# Editing a minibinder against Gll0366

The starting design is a helical minibinder of 73 residues, directed at the Gll0366 protein from Gloeobacterales. All structures and binding effects described here are computed, and none has been tested by experiment.

Target sequence: MNATGMQNKVRAGSAARVTPETPMVFEWQDRQIAVFNIEGRFCALDNLCPHKEAPLVDGKPVFEAGQMWVSCPWHRFLFDPATGRCDRSGFDTRAYPVTIEAGELYVWVC

Starting binder sequence: SLYEEALRAFRSPEEMRELSRRIAGEHRSRNAFYMDFGEAIYEAYREIGDRRLYDRMLDIKDEVADRRFGPLR

Backbone model:
């Protein structure tokens, strides 16, 4: 953590508005963070694909190799929604923990 | 189908370029073009199974997108 020793959370919006068909994106400190509802579980990743900055929020999640993946719409790079691990070596991205408090989604940026 | 067209073009850079130009011309943005066309190329790759050829077809798509919509920065 930083000098404060505290994790920071950012309010992303109402949990009710993020459905499997309706992910969202918000900005924080020049980053775009995409929030997905994957089979009832909320997950957050950097929105810009590390390959060519495609918007991950526009990809349809896919089921492959026994799990759901966030899918990049441009070149079908697949990202583990919990960890950000990419199915292609060298393209892992950042995943963020998500919590729900009083119906609101919070993304833990630190 | 777009899948069948992509499959026929998959082994020919010239045919893939022509197909890519046609599909890109039907769209107003890079994202819309990629969302429409990318799955067809992937399904053709799954049928043929040649990873190097797939990467070449993706490069051709990117080149066409750059000419149609401007280069990425």
């Amino acid at each position: 953590m930083n000098a404060t020793g505290m994790q920071n959370k950012v309010r992303a919006g109402s949990a009710a508005r993020v459905t499997p068909e309706t992910p969202m994106v918000f900005e924080w400190q020049d980053r775009q963070i995409a929030v997905f509802n994957i089979e009832g579980r909320f997950c957050a990743l950097d929105n810009l694909c590390p390959h060519k900055e495609a918007p991950l929020v526009d990809g349809k999640p896919v089921f492959e190799a026994g799990q759901m993946w966030v899918s990049c719409p441009w070149h079908r790079f697949l990202f583990d929604p919990a960890t950000g691990r990419c199915d292609r070596s060298g393209f892992d991205t950042r995943a963020y923990p998500v919590t729900i408090e009083a119906g609101e989604l919070y993304v833990w940026v630190c | 189908s777009l899948y069948e067209e992509a499959l026929r073009a998959f082994r020919s850079p010239e045919e893939m370029r022509e197909l890519s130009r046609r599909i890109a011309g039907e769209h107003r943005s890079r994202n819309a073009f990629y969302m429409d066309f990318g799955e067809a190329i992937y399904e053709a790759y799954r049928e043929i199974g040649d990873r190097r050829l797939y990467d070449r077809m993706l490069d051709i798509k990117d080149e066409v997108a750059d000419r149609r919509f401007g280069p990425l920065r």

The binder meets the target mainly through its third and fourth helices. On helix 3, R30 and Y34 lie against the target's loop residue W74, while N31 touches target P55 and hydrogen-bonds to target D58 and W74. Binder M35 rests on target D58, and binder Y42 on target R76.

On helix 4, L58 and D62 contact target H75, and D62 also forms a salt bridge with target K52. Binder K61 hydrogen-bonds to the backbone of target W74, and binder R51 sits near a like charge, target R88. Beyond the helix, binder L72 leans on target K52 and W74.

Each mutant is made from, and compared with, the parent sequence, meaning the best design so far. Edits always refer to binder residues.

## Y42Q

Binder Y42 lies against R76, on a strand of the target. With glutamine in its place, predicted binding is reduced. The mutant cannot be placed reliably on the target. Glutamine can still hydrogen-bond, but it probably lacks the broad face that an aromatic ring offers an arginine.

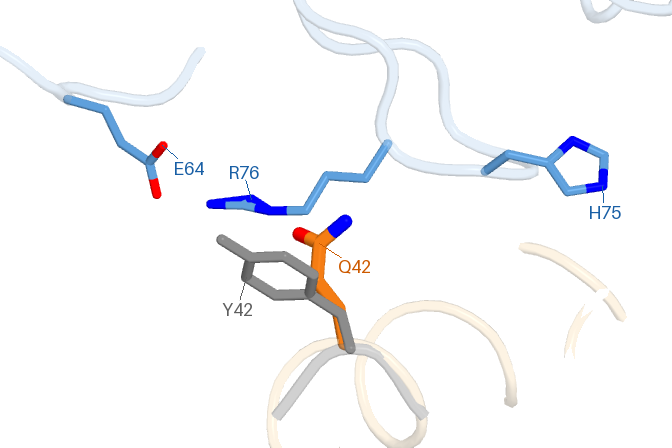
Y42Q, laid onto the parent's pose near target E64, H75 and R76, with the old side chain gray, the new one orange and target residues blue. Only one of the repeated predictions is pictured each time, with dashes for its possible hydrogen bonds; a bond that most other predictions lack is treated as absent in the text.

## Y54S and L72I

Y54 only grazes target H75 and R88, while L72 contacts target K52 and W74. The mutant is expected to be a weaker binder, and its position on the target is uncertain. Serine removes a large ring and isoleucine moves a branch closer to the backbone; either could disturb the fit.

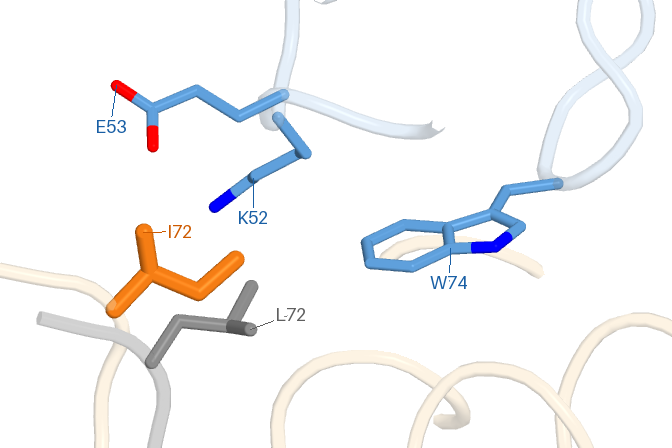
L72I near target K52, E53 and W74.

## G38S and R67E

Neither G38, on helix 3, nor R67, on helix 4, has a consistent contact with the target. Predicted binding is improved, and both edits enter the parent sequence.

S38 now touches target W74 and hydrogen-bonds to the backbone of target P73 and W74, while E67 makes no lasting contact. A small hydroxyl that reaches the loop's backbone is a plausible explanation, although the charge reversal at 67 may also contribute.

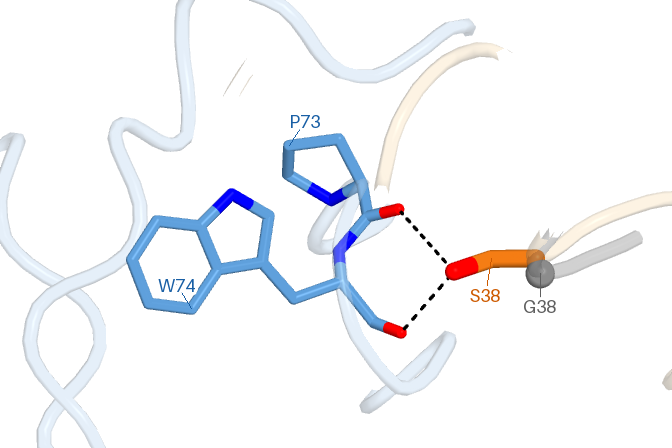
G38S beside target P73 and W74.

## R30K and Y42L

R30 rests on target W74. In the current parent, Y42 both lies against target R76 and hydrogen-bonds to target E64 and R76. This mutant is predicted to bind much worse.

K30 keeps the contact with W74, but L42 forms no hydrogen bonds and hardly reaches R76. Binder Y34 gains contact with target H75, binder L72 loses its contacts, and binder R46 comes near the like charge of target R76. Losing tyrosine's ring and hydroxyl is a likely cost, though the edits are not separated.

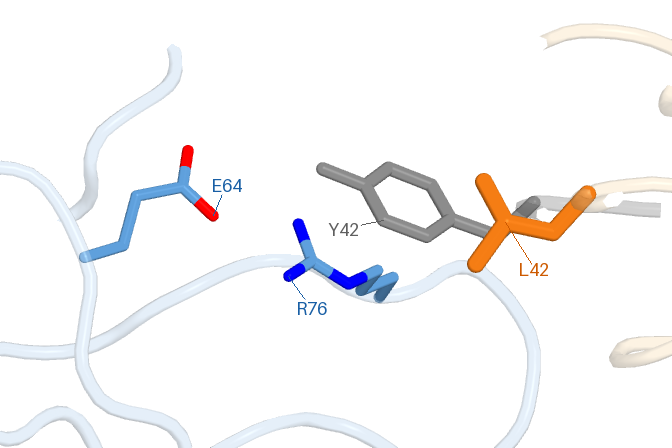
Y42L near target E64 and R76.

## Y42G and D55E

Here Y42 gives up the side chain that engages target E64 and R76, and D55, which just brushes target R88, is lengthened. Predicted binding is sharply reduced, and no dependable pose emerges. Glycine offers nothing to replace the ring and tends to destabilize helices, so it is the more obvious suspect, but E55 cannot be cleared.

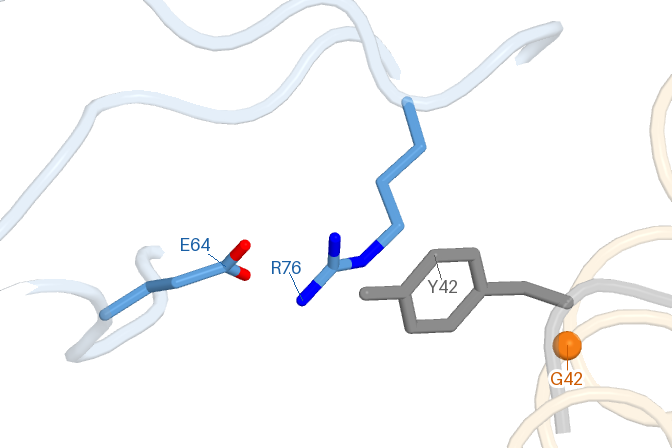
Y42G near target E64 and R76.

## S38R and L58Y

S38 hydrogen-bonds to the backbone of target P73 and W74, and L58 touches target H75. Predicted binding is essentially unchanged, so the parent stays.

R38 lies against target P73, gives up the backbone bonds and approaches the positive target R76. Y58 still touches H75. Elsewhere, binder K61 loses its hydrogen bond, while binder Y34 and M35 gain contacts with target H75 and P73, respectively. Added packing may offset the polar losses.

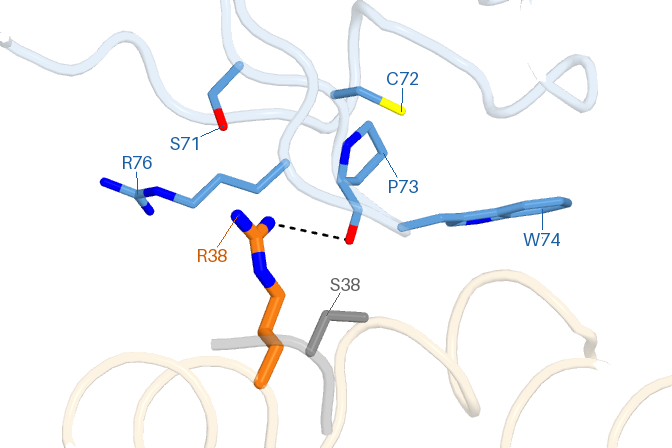
S38R among target S71, C72, P73, W74 and R76.

## R56L

R56, on helix 4, has no persistent target contact. The leucine mutant scores about level with the parent in predicted binding and is not kept. L56 also stays clear of the target, which probably explains why trading a charge for a hydrophobic group matters so little.

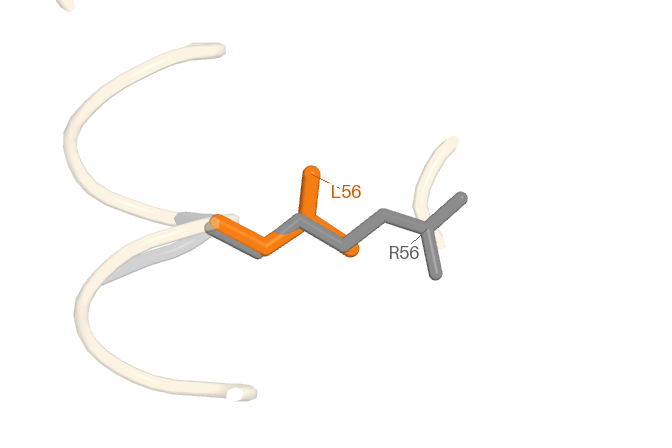
R56L, with no target residue close enough to be drawn.

## Y34R and D62N

Y34 lies against target W74. D62 forms the salt bridge with target K52 and hydrogen-bonds to target H75. The mutant is expected to be a far weaker binder, and it has no well-defined position on the target. Asparagine preserves aspartate's shape but removes its charge, while arginine replaces an aromatic neighbor of the tryptophan. Either loss could matter.

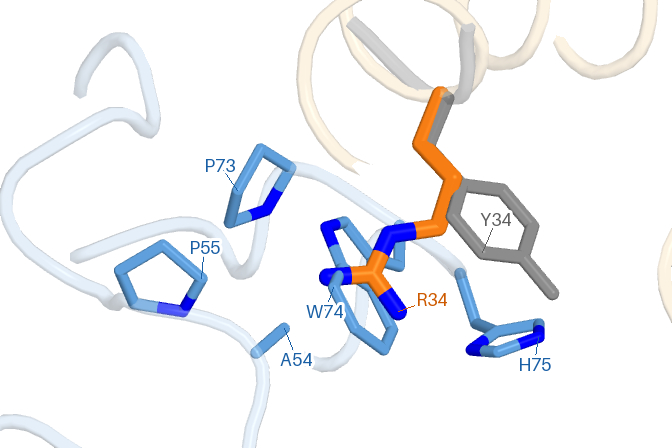
Y34R, laid onto the parent's pose near target A54, P55, P73, W74 and H75.

## N31H

N31 touches target P55 and hydrogen-bonds to target D58 and W74. With histidine here, the design is predicted to bind better, and it becomes the parent sequence.

H31 keeps those interactions and adds close packing against D58 and W74. The imidazole ring seems to suit this spot because it supplies more surface while remaining able to hydrogen-bond. Nearby, binder M35 gains contact with target P73, S38 loses its bond to that residue, and binder L72 leaves target W74.

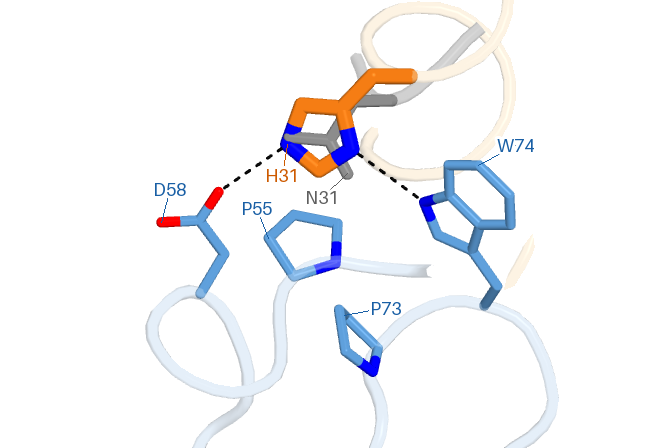
N31H among target P55, D58, P73 and W74.

## Y54K and L58I

Y54 lightly touches target H75 and R76, and L58 rests on target H75. In predicted binding, this mutant scores below the parent.

The binder adopts a different pose, in which K54 forms a salt bridge with target D58 and I58 contacts target K60 and P73. These contacts belong to a rearranged interface, so they cannot be counted as additions to the old one.

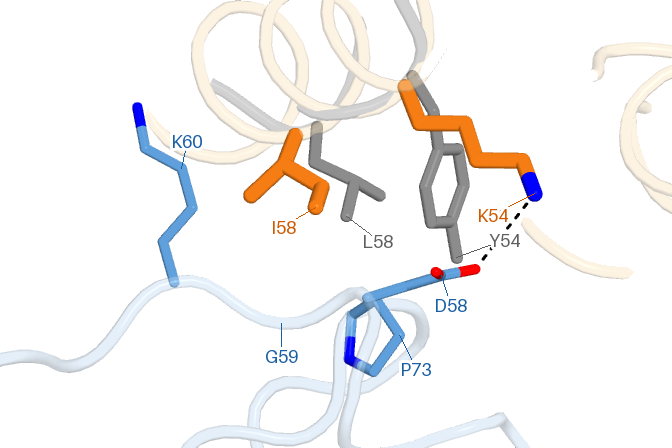
L58I and Y54K near target D58, G59, K60 and P73, with the old binder laid onto the new pose.

## H31L

H31 fits against target P55, D58 and W74, hydrogen-bonding to the latter two. Changing it to leucine greatly reduces predicted binding and leaves the pose unresolved. Leucine has comparable bulk but no polar atoms in its side chain. Since asparagine and histidine both form hydrogen bonds here, that ability is probably what the position needs.

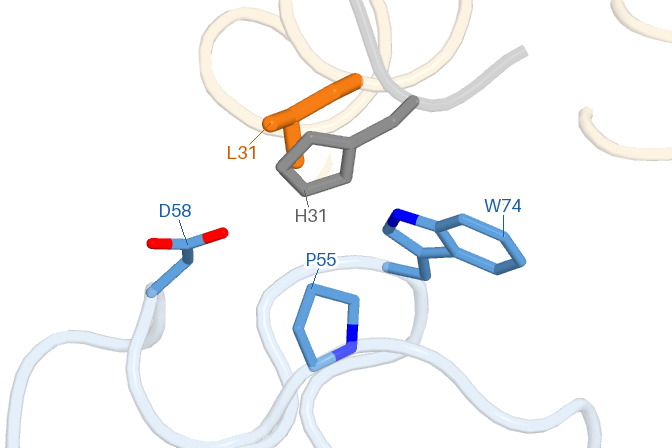
H31L near target P55, D58 and W74.

## Y42D and L72E

Y42 lies against target R76 and hydrogen-bonds to it, while L72 touches target K52. The mutant, with an acid at each site, is predicted to bind far worse.

E72 does gain a salt bridge with K52. D42 still touches R76 but loses the hydrogen bond, and binder R46 moves near that same target arginine. Complementary charge apparently does not make up for what the larger ring or the leucine provides.

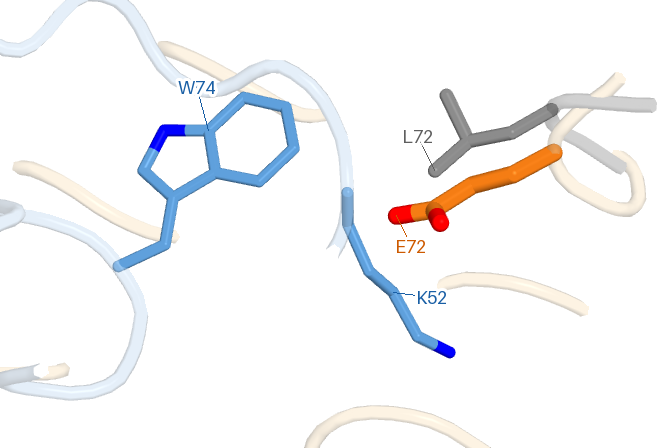
L72E beside target K52 and W74.

## Y54D and R56L

Y54 sits at the fringe of target H75 and R76, and R56 makes no regular contact. The pair is expected to give a much weaker binder.

D54 only skims target R88, L56 stays off the target, and binder S38 regains its bond to the backbone of target P73. Because R56L alone was neutral in an earlier parent, Y54D is the likelier cause. The contacts do not explain so large a drop; the tyrosine may support the binder's own fold.

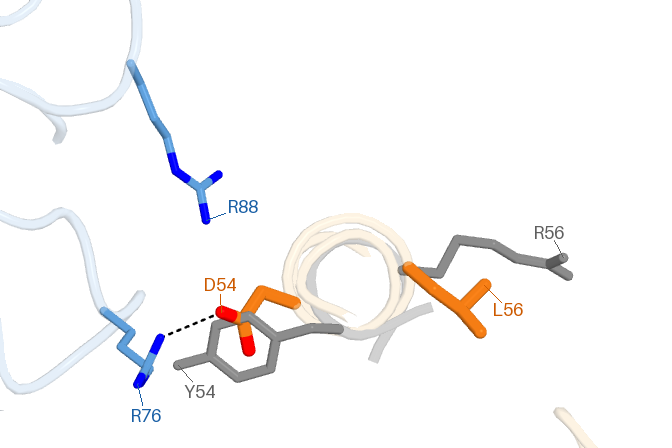
Y54D and R56L, shown with target R76 and R88 and the old binder laid onto the new pose.

## Y34L and D62W

These edits replace Y34, the neighbor of target W74, and D62, the partner of target K52 and H75. Predicted binding falls steeply, and the mutant cannot be positioned with confidence. Tryptophan removes the charge and may crowd the site, while leucine lacks tyrosine's flat ring. As before, the two positions change together, so their effects remain entangled.

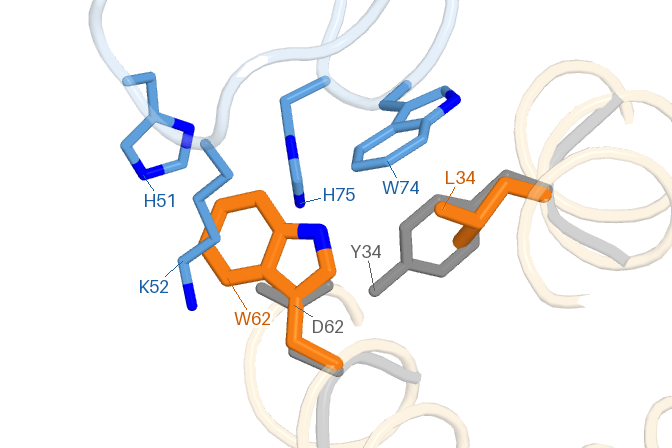
D62W and Y34L, laid onto the parent's pose near target H51, K52, W74 and H75.

## M35H

M35 lies across target D58 and P73. The histidine mutant scores far below the parent in predicted binding, with no reliable pose. Methionine's flexible, nonpolar chain probably molds to this surface in a way that a rigid, polar ring cannot.

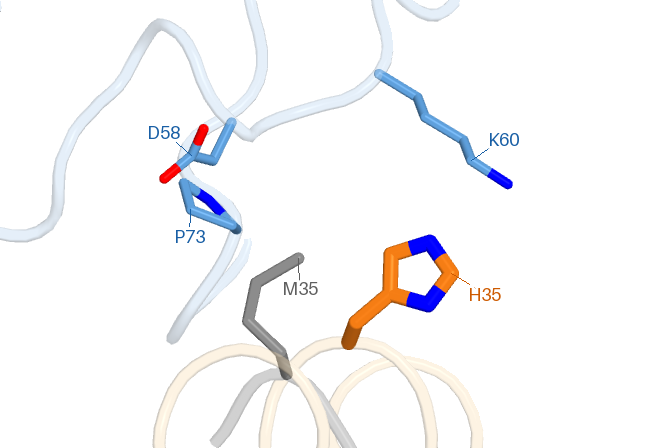
M35H near target D58, K60 and P73.

## R28G and K61M

R28 sits in a binder loop without a stable target contact, and K61 hydrogen-bonds to the backbone of target W74. The mutant is expected to be a stronger binder, and both edits are kept.

G28 stays off the target, M61 only lightly touches target W74 and H75, and binder S38 recovers its bond to the backbone of target P73. The contacts explain little of the gain. Glycine may relax the loop, or methionine may avoid the cost of partly burying a charge.

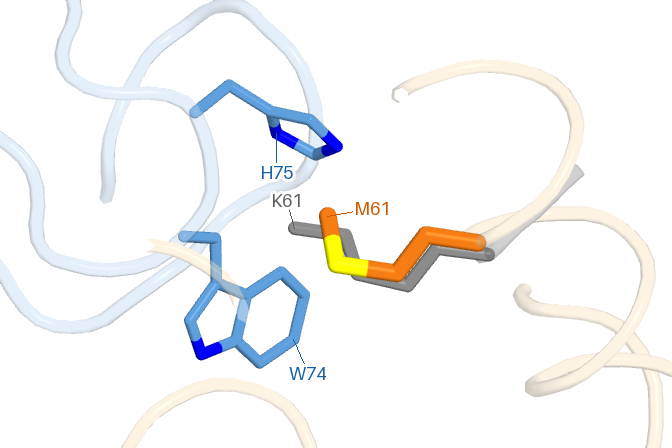
K61M beside target W74 and H75.

## The resulting design

The best design overall carries R28G, N31H, G38S, K61M and R67E. It is predicted to bind far better than the starting design, and its interface is modeled with confidence.

Final binder sequence: SLYEEALRAFRSPEEMRELSRRIAGEHGSRHAFYMDFSEAIYEAYREIGDRRLYDRMLDIMDEVADERFGPLR

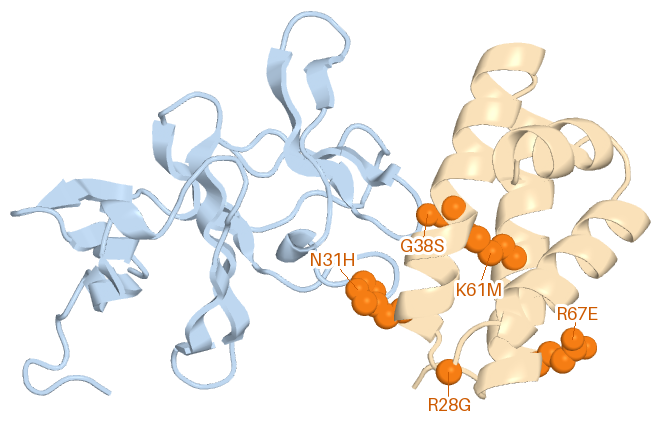
The final complex, with the target pale blue, the binder pale orange and side chains that differ from the start as orange spheres.

## What this target wants from a binder

The predictions favor a binder that surrounds the target's P73–W74–H75 loop. The clearest preferences, from single edits, are histidine at binder position 31 to pack and hydrogen-bond at target D58 and W74, methionine at 35 against target D58 and P73, and tyrosine at 42 against target R76, within reach of target E64.

Paired edits give more tentative support to tyrosine at binder position 34 beside target W74, aspartate at 62 for target K52 and H75, and leucine at 72 against target K52. Serine at 38 suits the loop's backbone, although arginine is tolerated alongside L58Y. Binder Y54 seems worth keeping despite its slight contact, while position 61 need not keep its hydrogen bond.

The predictions argue against leucine at 31, histidine at 35 and removing the ring at 42. They also caution against trusting a new salt bridge by itself, since both mutants that gain one are expected to bind worse.